The site on this DUF2479 domain-containing protein from Eisenbergiella poses a mixed chemical problem. Its strands present backbone groups and charges of both signs, while its loops expose aromatic rings, so a binder has to cover greasy surface without stranding polar groups. Here the binder is a 78-residue minibinder whose contact face is two helices and their connecting loop.

Target: MSKIRFANDIEMEVYGVTQSGDTLHIEVDTADVNSVISKFRDNSAATSVMRYYVGTDLLRGYAGYAKLAGIQFVPDVLRDINYAIVDPATASGFQETRVDTVTVTMQKTQEGIDAITAQLANHENEISVLKTDMGALEKTILGGE

Starting binder: MSPPSGLSPAERARQLRRAKRSERILEADLARLQREEREAARQGEDSDPGAARRRRKDMEQIEEVLAQIRARIAELES

This is the structural model for those sequences.
């Protein structure tokens, strides 16, 4: 199972993700176009970071693609052929899986990049606080060697 | 004497034609996936890494089924 995870940890199942310059194409196997649009609009700030997983494996991260630039619906897309099962009614002659798809086009924006920059600055501050706290704890535990 | 297959000559011929059609379809699909693999290599970071995993799995399945079909064709031709 493939999925994307937004910066706010909201996830959605996807079929695939491709990049072309400043655009990102996210393909989702559903007929419910409005649900897909709502997911991206309701989480628009969080789309500035999208992490692409297959199973538990993080394969790639996409940064700054925060503008919903397009939606394309394509019905009855061939997704799978099960070559172990003969089905003479299909074009391939084997059992086919066909699904409706929605492809979301996201575009990289300066607003999206700025959001990541602000988050990175905050993480750097949090790391600095943690390093200070760890140093104090180490002195307590080790008796100030 | 070979064990009978349980098939009439006409049914054997139909099954052989069907098996050979399946072989051609599988060979064409394998060739398509190989072309897609070359194109993905040319695209580098723009290509979908999840597609690469799916493609490898599909190619492995096709190769397994092709081996079975070719064995069946040899059996039907004997």
């Amino acid at each position: 199972m493939s999925k994307i995870r937004f910066a706010n940890d909201i996830e959605m199942e996807v079929y695939g993700v491709t990049q072309s310059g400043d655009t990102l194409h996210i393909e989702v196997d559903t007929a419910d176009v409005n649900s897909v649009i709502s997911k991206f609009r309701d989480n628009s700030a969080a789309t500035s970071v999208m992490r692409y997983y297959v199973g538990t494996d993080l394969l790639r991260g996409y940064a700054g693609y925060a503008k919903l630039a397009g939606i394309q619906f394509v019905p009855d897309v061939l997704r799978d052929i099960n070559y172990a099962i003969v089905d003479p009614a299909t074009a391939s002659g084997f059992q086919e899986t066909r699904v409706d798809t929605v492809t979301v086009t996201m575009q990289k924006t300066q607003e999206g990049i700025d959001a990541i920059t602000a988050q990175l600055a905050n993480h750097e501050n949090e790391i600095s606080v943690l390093k200070t706290d760890m140093g104090a704890l180490e002195k307590t535990i080790l008796g100030g060697e | 004497m070979s064990p009978p297959s349980g098939l009439s000559p006409a049914e054997r011929a139909r099954q052989l034609r069907r098996a050979k059609r399946s072989e051609r379809i599988l060979e064409a699909d394998l060739a398509r996936l190989q072309r897609e693999e070359r194109e993905a290599a040319r695209q580098g970071e723009d290509s979908d890494p999840g597609a690469a995993r799916r493609r490898r799995k599909d190619m492995e399945q096709i190769e397994e089924v092709l081996a079975q079909i070719r064995a069946r064709i040899a059996e039907l031709e004997s």

All structures and binding effects are computed estimates, untested at the bench. Mutations are always in the binder, and each mutant is made from and compared with the template, the best design so far.

## Mutant 1

I25A shortens a side chain resting on target F94, E45Q neutralizes the salt-bridge partner of target R60, and D58K reverses a negative charge beside target D80. Due to these mutations, the predicted interaction is reinforced, and this becomes the template.

K58 forms a salt bridge with D80 and a hydrogen bond to the backbone of target I81. Q45 still hydrogen-bonds to R60, while A25 only grazes F94. Turning repulsion into attraction is a plausible benefit, though no mutation is isolated.

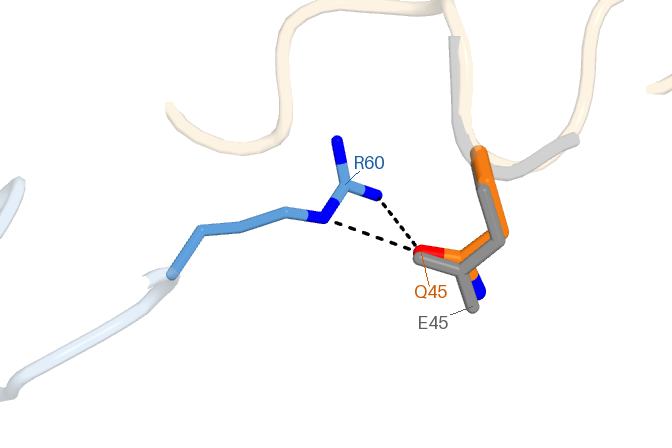
E45Q beside target R60, with the old side chain gray, the new one orange and the target blue. In every panel, a dashed line is a polar contact in that particular model; only those that persist from model to model count as bonds in the text.

## Mutant 2

Q45L replaces a hydrogen-bond partner of target R60. D48P replaces a loop aspartate that sits against target G16 and hydrogen-bonds to target Y52 and the V17 backbone. If we introduce both, we see far looser predicted binding.

No reliable bound arrangement emerges. Neither new side chain can hydrogen-bond, and proline may also distort the loop.

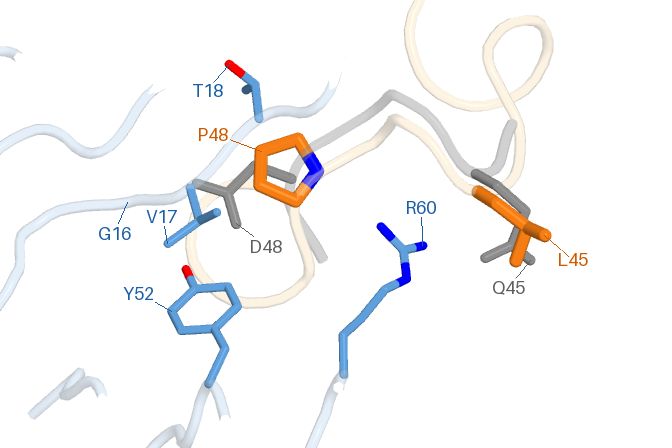
D48P and Q45L overlaid on the template pose, near target V17, Y52 and R60.

## Mutant 3

P49D, G50Y and R54W alter the start of helix 2. P49 nestles against target Y52, L59 and R60, G50 skims the same area, and R54 hydrogen-bonds to target Y15. In this variant, predicted recognition is far poorer than in the template.

Its placement is uncertain. A charge in the proline's niche, crowding by the rings or lost arginine bonds could each contribute.

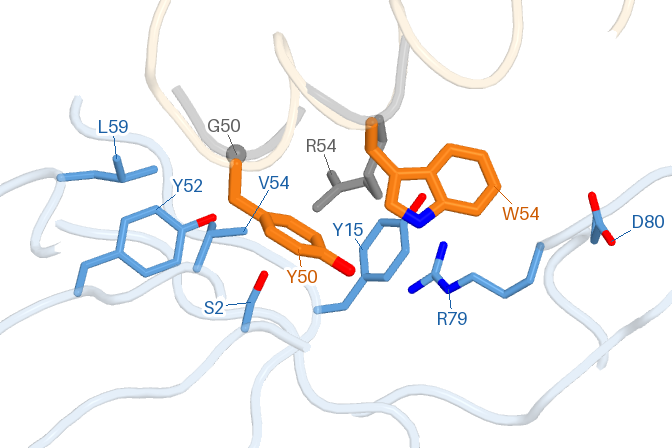
R54W and G50Y overlaid on the template pose, near target Y15, Y52, V54 and L59.

## Mutant 4

A25E and D29A change helix 1 residues that respectively graze target F94 and hydrogen-bond to target Y83. D48E lengthens the aspartate at target V17 and Y52, and R53Q neutralizes the salt-bridge partner of target D57. On evaluation, this binder is predicted to bind more weakly than the template.

The new contacts cannot be assigned confidently. Removing polar partners probably costs something, and glutamate may overreach the aspartate's spot.

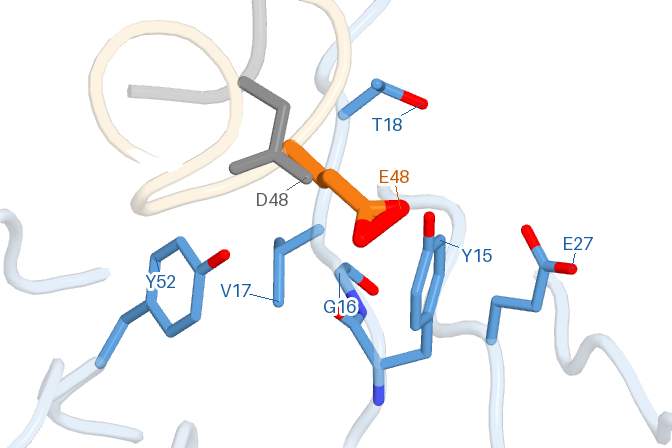
D48E overlaid on the template pose, near target G16, V17 and Y52.

## Mutant 5

L26F enlarges a leucine lying against target Y83. D46A and S47A trim loop residues that make backbone hydrogen bonds with target Q19 and R60, respectively. The verdict is sharply reduced predicted binding.

The model settles on no dependable pose. Alanine retains its backbone groups, so any harm in the loop may come through a change of shape.

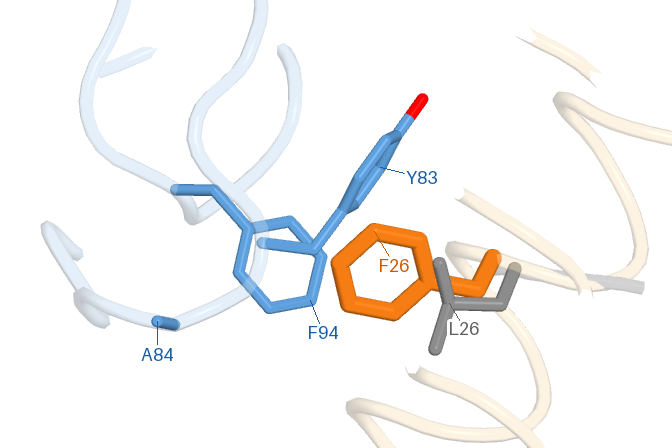
L26F overlaid on the template pose, near target Y83, A84 and F94.

## Mutant 6

S22Y and V65D change residues touching target F94 and Y83, respectively, while D48Y replaces the partner of target V17 and Y52. Due to these mutations, the modelled interaction is severely undermined.

The docking is unresolved. Tyrosine may be too large for position 48, and aspartate at 65 would put a charge against an aromatic ring.

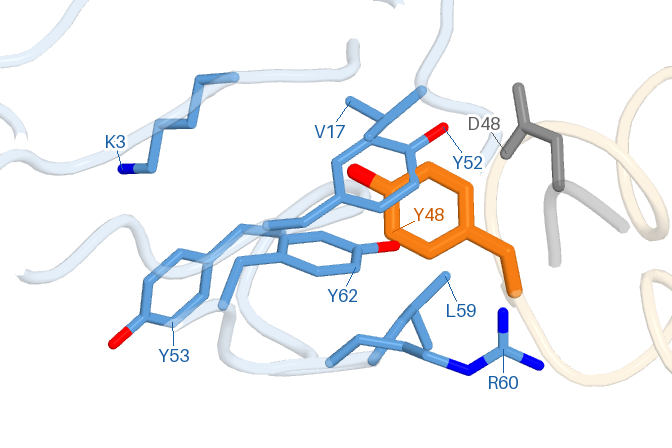
D48Y overlaid on the template pose, near target V17, Y52 and R60.

## Mutant 7

S22L changes the serine against target F94, and P49S replaces the proline against target Y52, L59 and R60. If we introduce the pair, we can expect much looser binding.

There is no trustworthy pose to inspect. Proline offers both nonpolar contact and a rigid helix start, so its loss is a reasonable suspect, but S22L cannot be cleared.

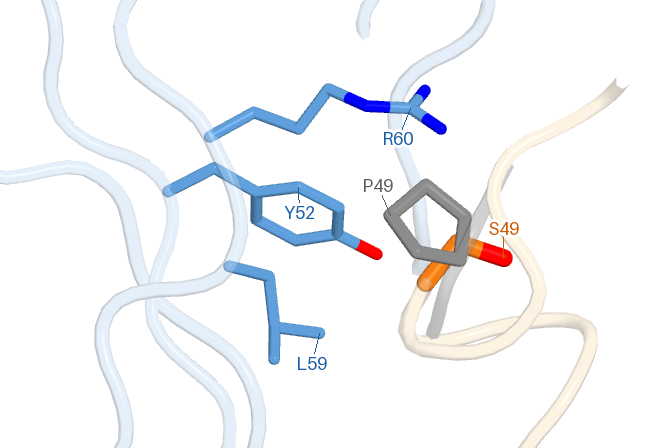
P49S overlaid on the template pose, near target Y52, L59 and R60.

## Mutant 8

G44E changes a glycine brushing target R60, R54F replaces the partner of target Y15, and K58N replaces the lysine bonded to target D80 and I81. In this variant, computed recognition falls far below the template's.

The binding geometry is uncertain. Giving up two long, positive hydrogen-bond donors likely weakens the hold of helix 2.

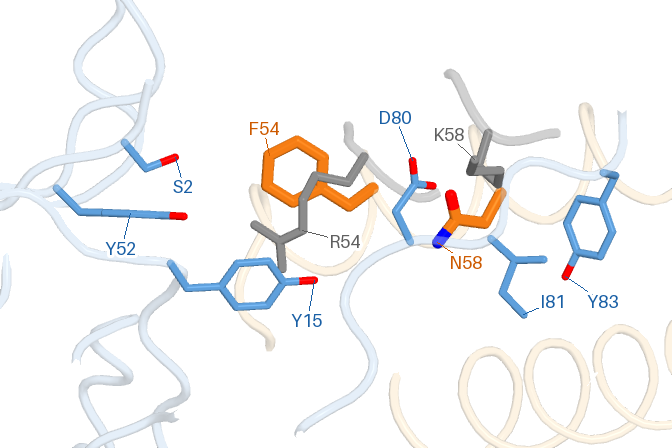
R54F and K58N with target Y15, D80, I81 and Y83.

## Mutant 9

D29N changes the aspartate bonded to target Y83. D46E, S47E and D48N rework the loop stretch that meets target Q19, R60, V17 and Y52. Once evaluated, this binder is predicted to hold more weakly than the template.

N29 touches Y83 without a hydrogen bond, E46 has no lasting contact, and E47 only brushes R60. N48 keeps the hydrogen bonds to V17 and Y52 but loses the close packing. Together, this suggests a less snugly seated loop.

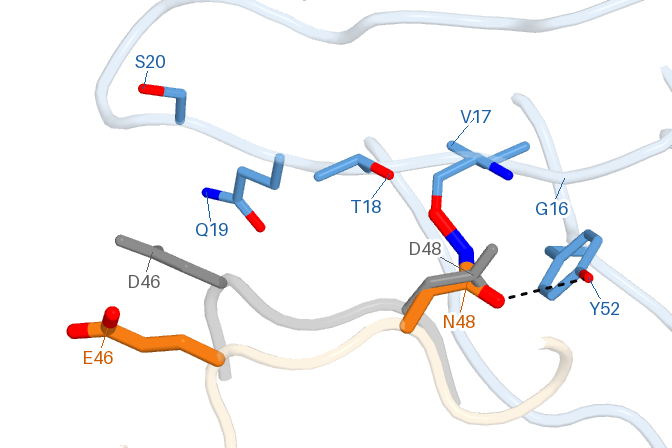
D48N and D46E with target V17, Q19 and Y52.

## Mutant 10

D29E, Q45M, D48L and R53K change the polar partners of target Y83, R60, V17/Y52 and D57, respectively. The computed verdict is greatly reduced binding.

No convincing complex results. D29E and R53K conserve charge but alter reach, while methionine and leucine presumably forfeit the loop's side-chain hydrogen bonds.

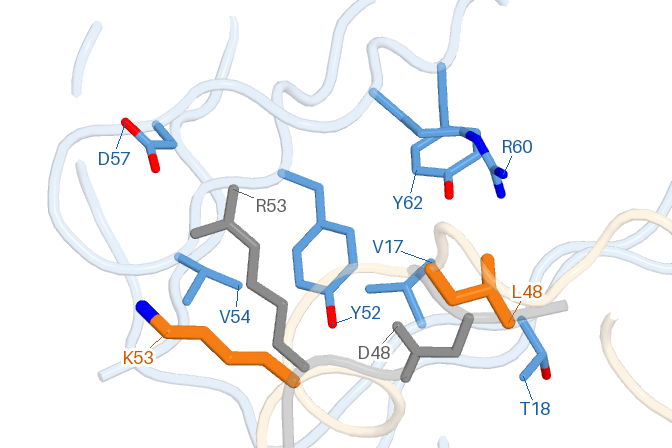
D48L and R53K overlaid on the template pose, near target V17, Y52 and D57.

## Mutant 11

A25V enlarges the alanine grazing target F94, and L26F enlarges the leucine against target Y83. Due to this pair, the predicted interaction is undermined.

Yet V25 now presses against F94, and F26 contacts both rings. These contacts do not explain the loss, and they show that extra hydrophobic contact need not mean a better fit.

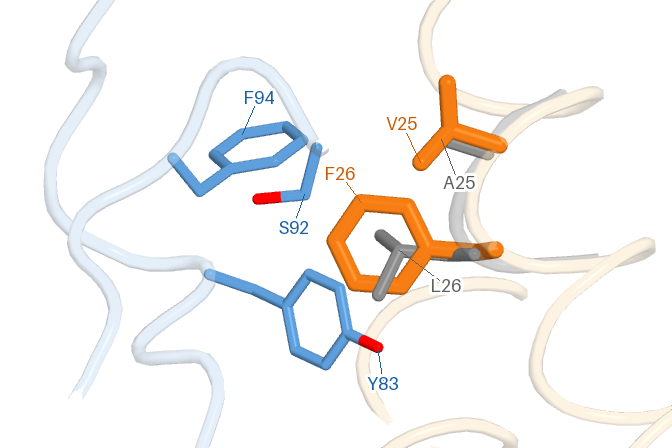
L26F and A25V with target Y83, S92 and F94.

## Mutant 12

D29N changes the partner of target Y83, and G50A adds a methyl where glycine skims target Y52, V54 and L59. E60D and I69T change residues without stable target contacts. If we introduce all four, we see far tighter predicted binding, and this becomes the template.

N29 keeps the Y83 hydrogen bond and adds one to the backbone of target S92. A50 makes only light contact, and binder Q61 gains a hydrogen bond to target N82. An amide can donate to a backbone carbonyl where a carboxylate cannot, which may help. However, D29N makes no such bond in mutant 9, so context seems to matter.

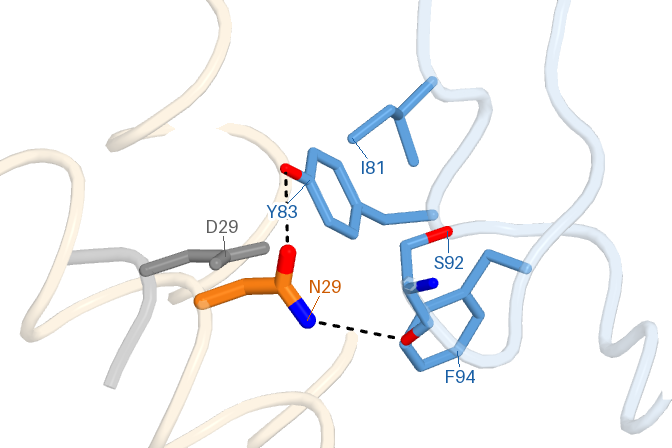
D29N with target I81, Y83, S92 and F94.

## Mutant 13

D46T changes the residue whose backbone pairs with target Q19, and R54Y replaces the arginine on target Y15. In this variant, predicted recognition is poorer than in the template.

Y54 hydrogen-bonds to target D80 instead, and binder V65 reaches target A84. Meanwhile T46 disengages, binder Q45 and S47 lose their backbone bonds to target R60, and binder D48 comes off target G16. The gains apparently cannot offset a loosened loop and the lost Y15 contact.

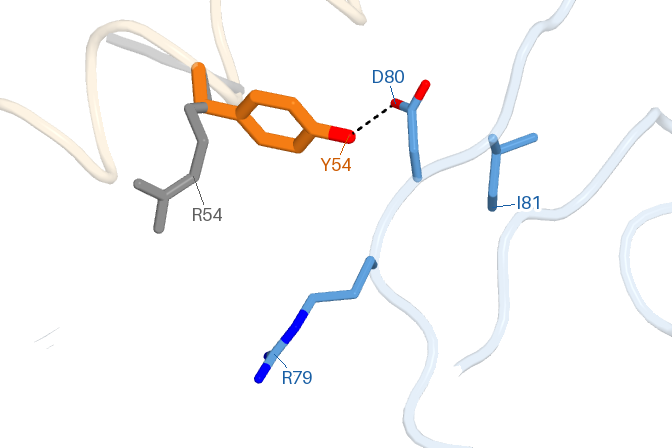
R54Y near target R79, D80 and I81, with the old binder overlaid on the new pose.

## Mutant 14

S22V replaces a serine that now only grazes target V86 and F94, and E39R reverses a charge with no regular target partner. The verdict is improved predicted binding, and both mutations enter the template.

V22 settles against V86 and F94, while R39 remains unengaged. A small hydrophobic side chain plausibly suits this nonpolar patch, though a longer-range effect of E39R is possible.

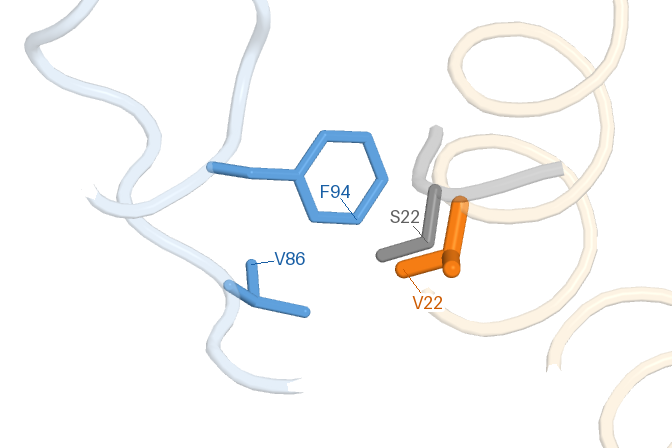
S22V with target V86 and F94.

## Mutant 15

R53N and K58Y replace the salt-bridge partners of target D57 and D80. Q61M replaces the glutamine bonded to target N82, and I62M changes a residue against target Y83. Due to these mutations, the modelled interaction is heavily undermined.

The binder cannot be placed with confidence. Stripping helix 2 of several polar pairings at once is a likely cause.

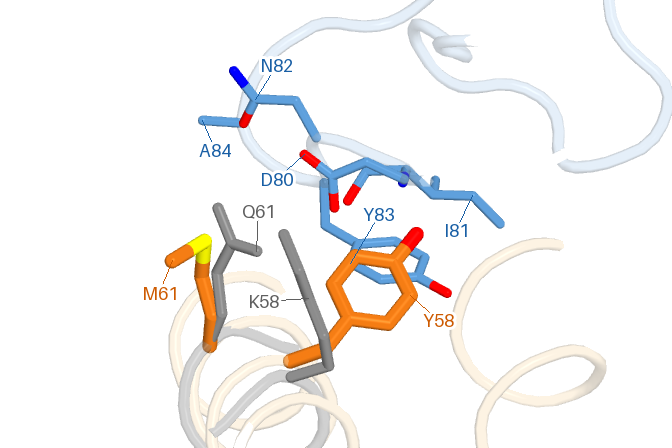
K58Y and Q61M overlaid on the template pose, near target D80, N82 and Y83.

## Mutant 16

P3D and A19L change residues with no persistent target contact. If we introduce them, predicted binding holds about steady, and the template is kept.

Neither new side chain engages the target, which fits the neutral result.

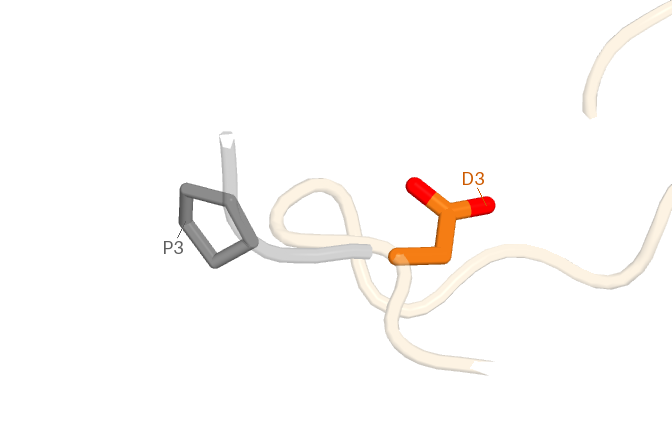
P3D, with the old binder overlaid on the new pose and no target residue close enough to draw.

## What the predictions favor

The best design is mutant 14, which carries S22V, I25A, D29N, E39R, E45Q, G50A, D58K, E60D and I69T. It is predicted to bind far better than the start, with a confidently modelled interface.

Final binder: MSPPSGLSPAERARQLRRAKRVERALEANLARLQREERRAARQGQDSDPAAARRRRKKMDQIEEVLAQTRARIAELES

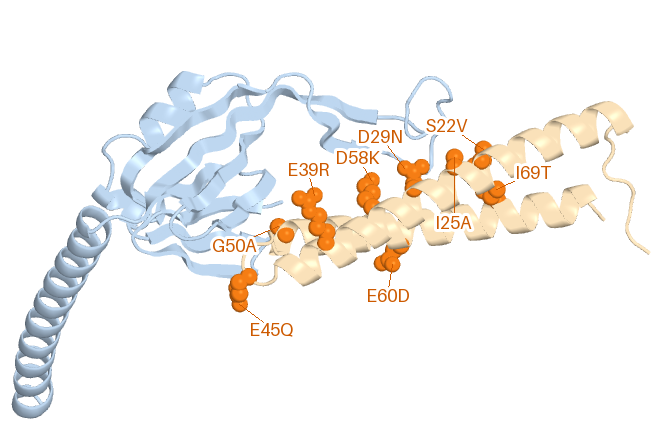
The final complex, with the target pale blue, the binder pale orange and side chains that differ from the start as orange spheres.

Along the target's strands, the predictions favor preserving binder D46, S47, D48 and P49. This stretch supplies backbone hydrogen bonds to target Q19 and R60, a short carboxylate for target V17 and Y52, and a rigid nonpolar ring. Every mutant that disturbs it fares worse, although always with several mutations at once.

On helix 2, they favor a small residue at 50, positive R53 and K58 opposite target D57 and D80, R54 at target Y15, and an amide at 61 for target N82. Around target Y83, V86 and F94, they favor modest aliphatic side chains (binder V22, A25, L26 and I62), with binder N29 hydrogen-bonding to target Y83 and S92.

The things to avoid, by these predictions, are an acid facing target D80, aromatic replacements at binder positions 26, 54 and 58, and trading polar anchors for hydrophobic bulk.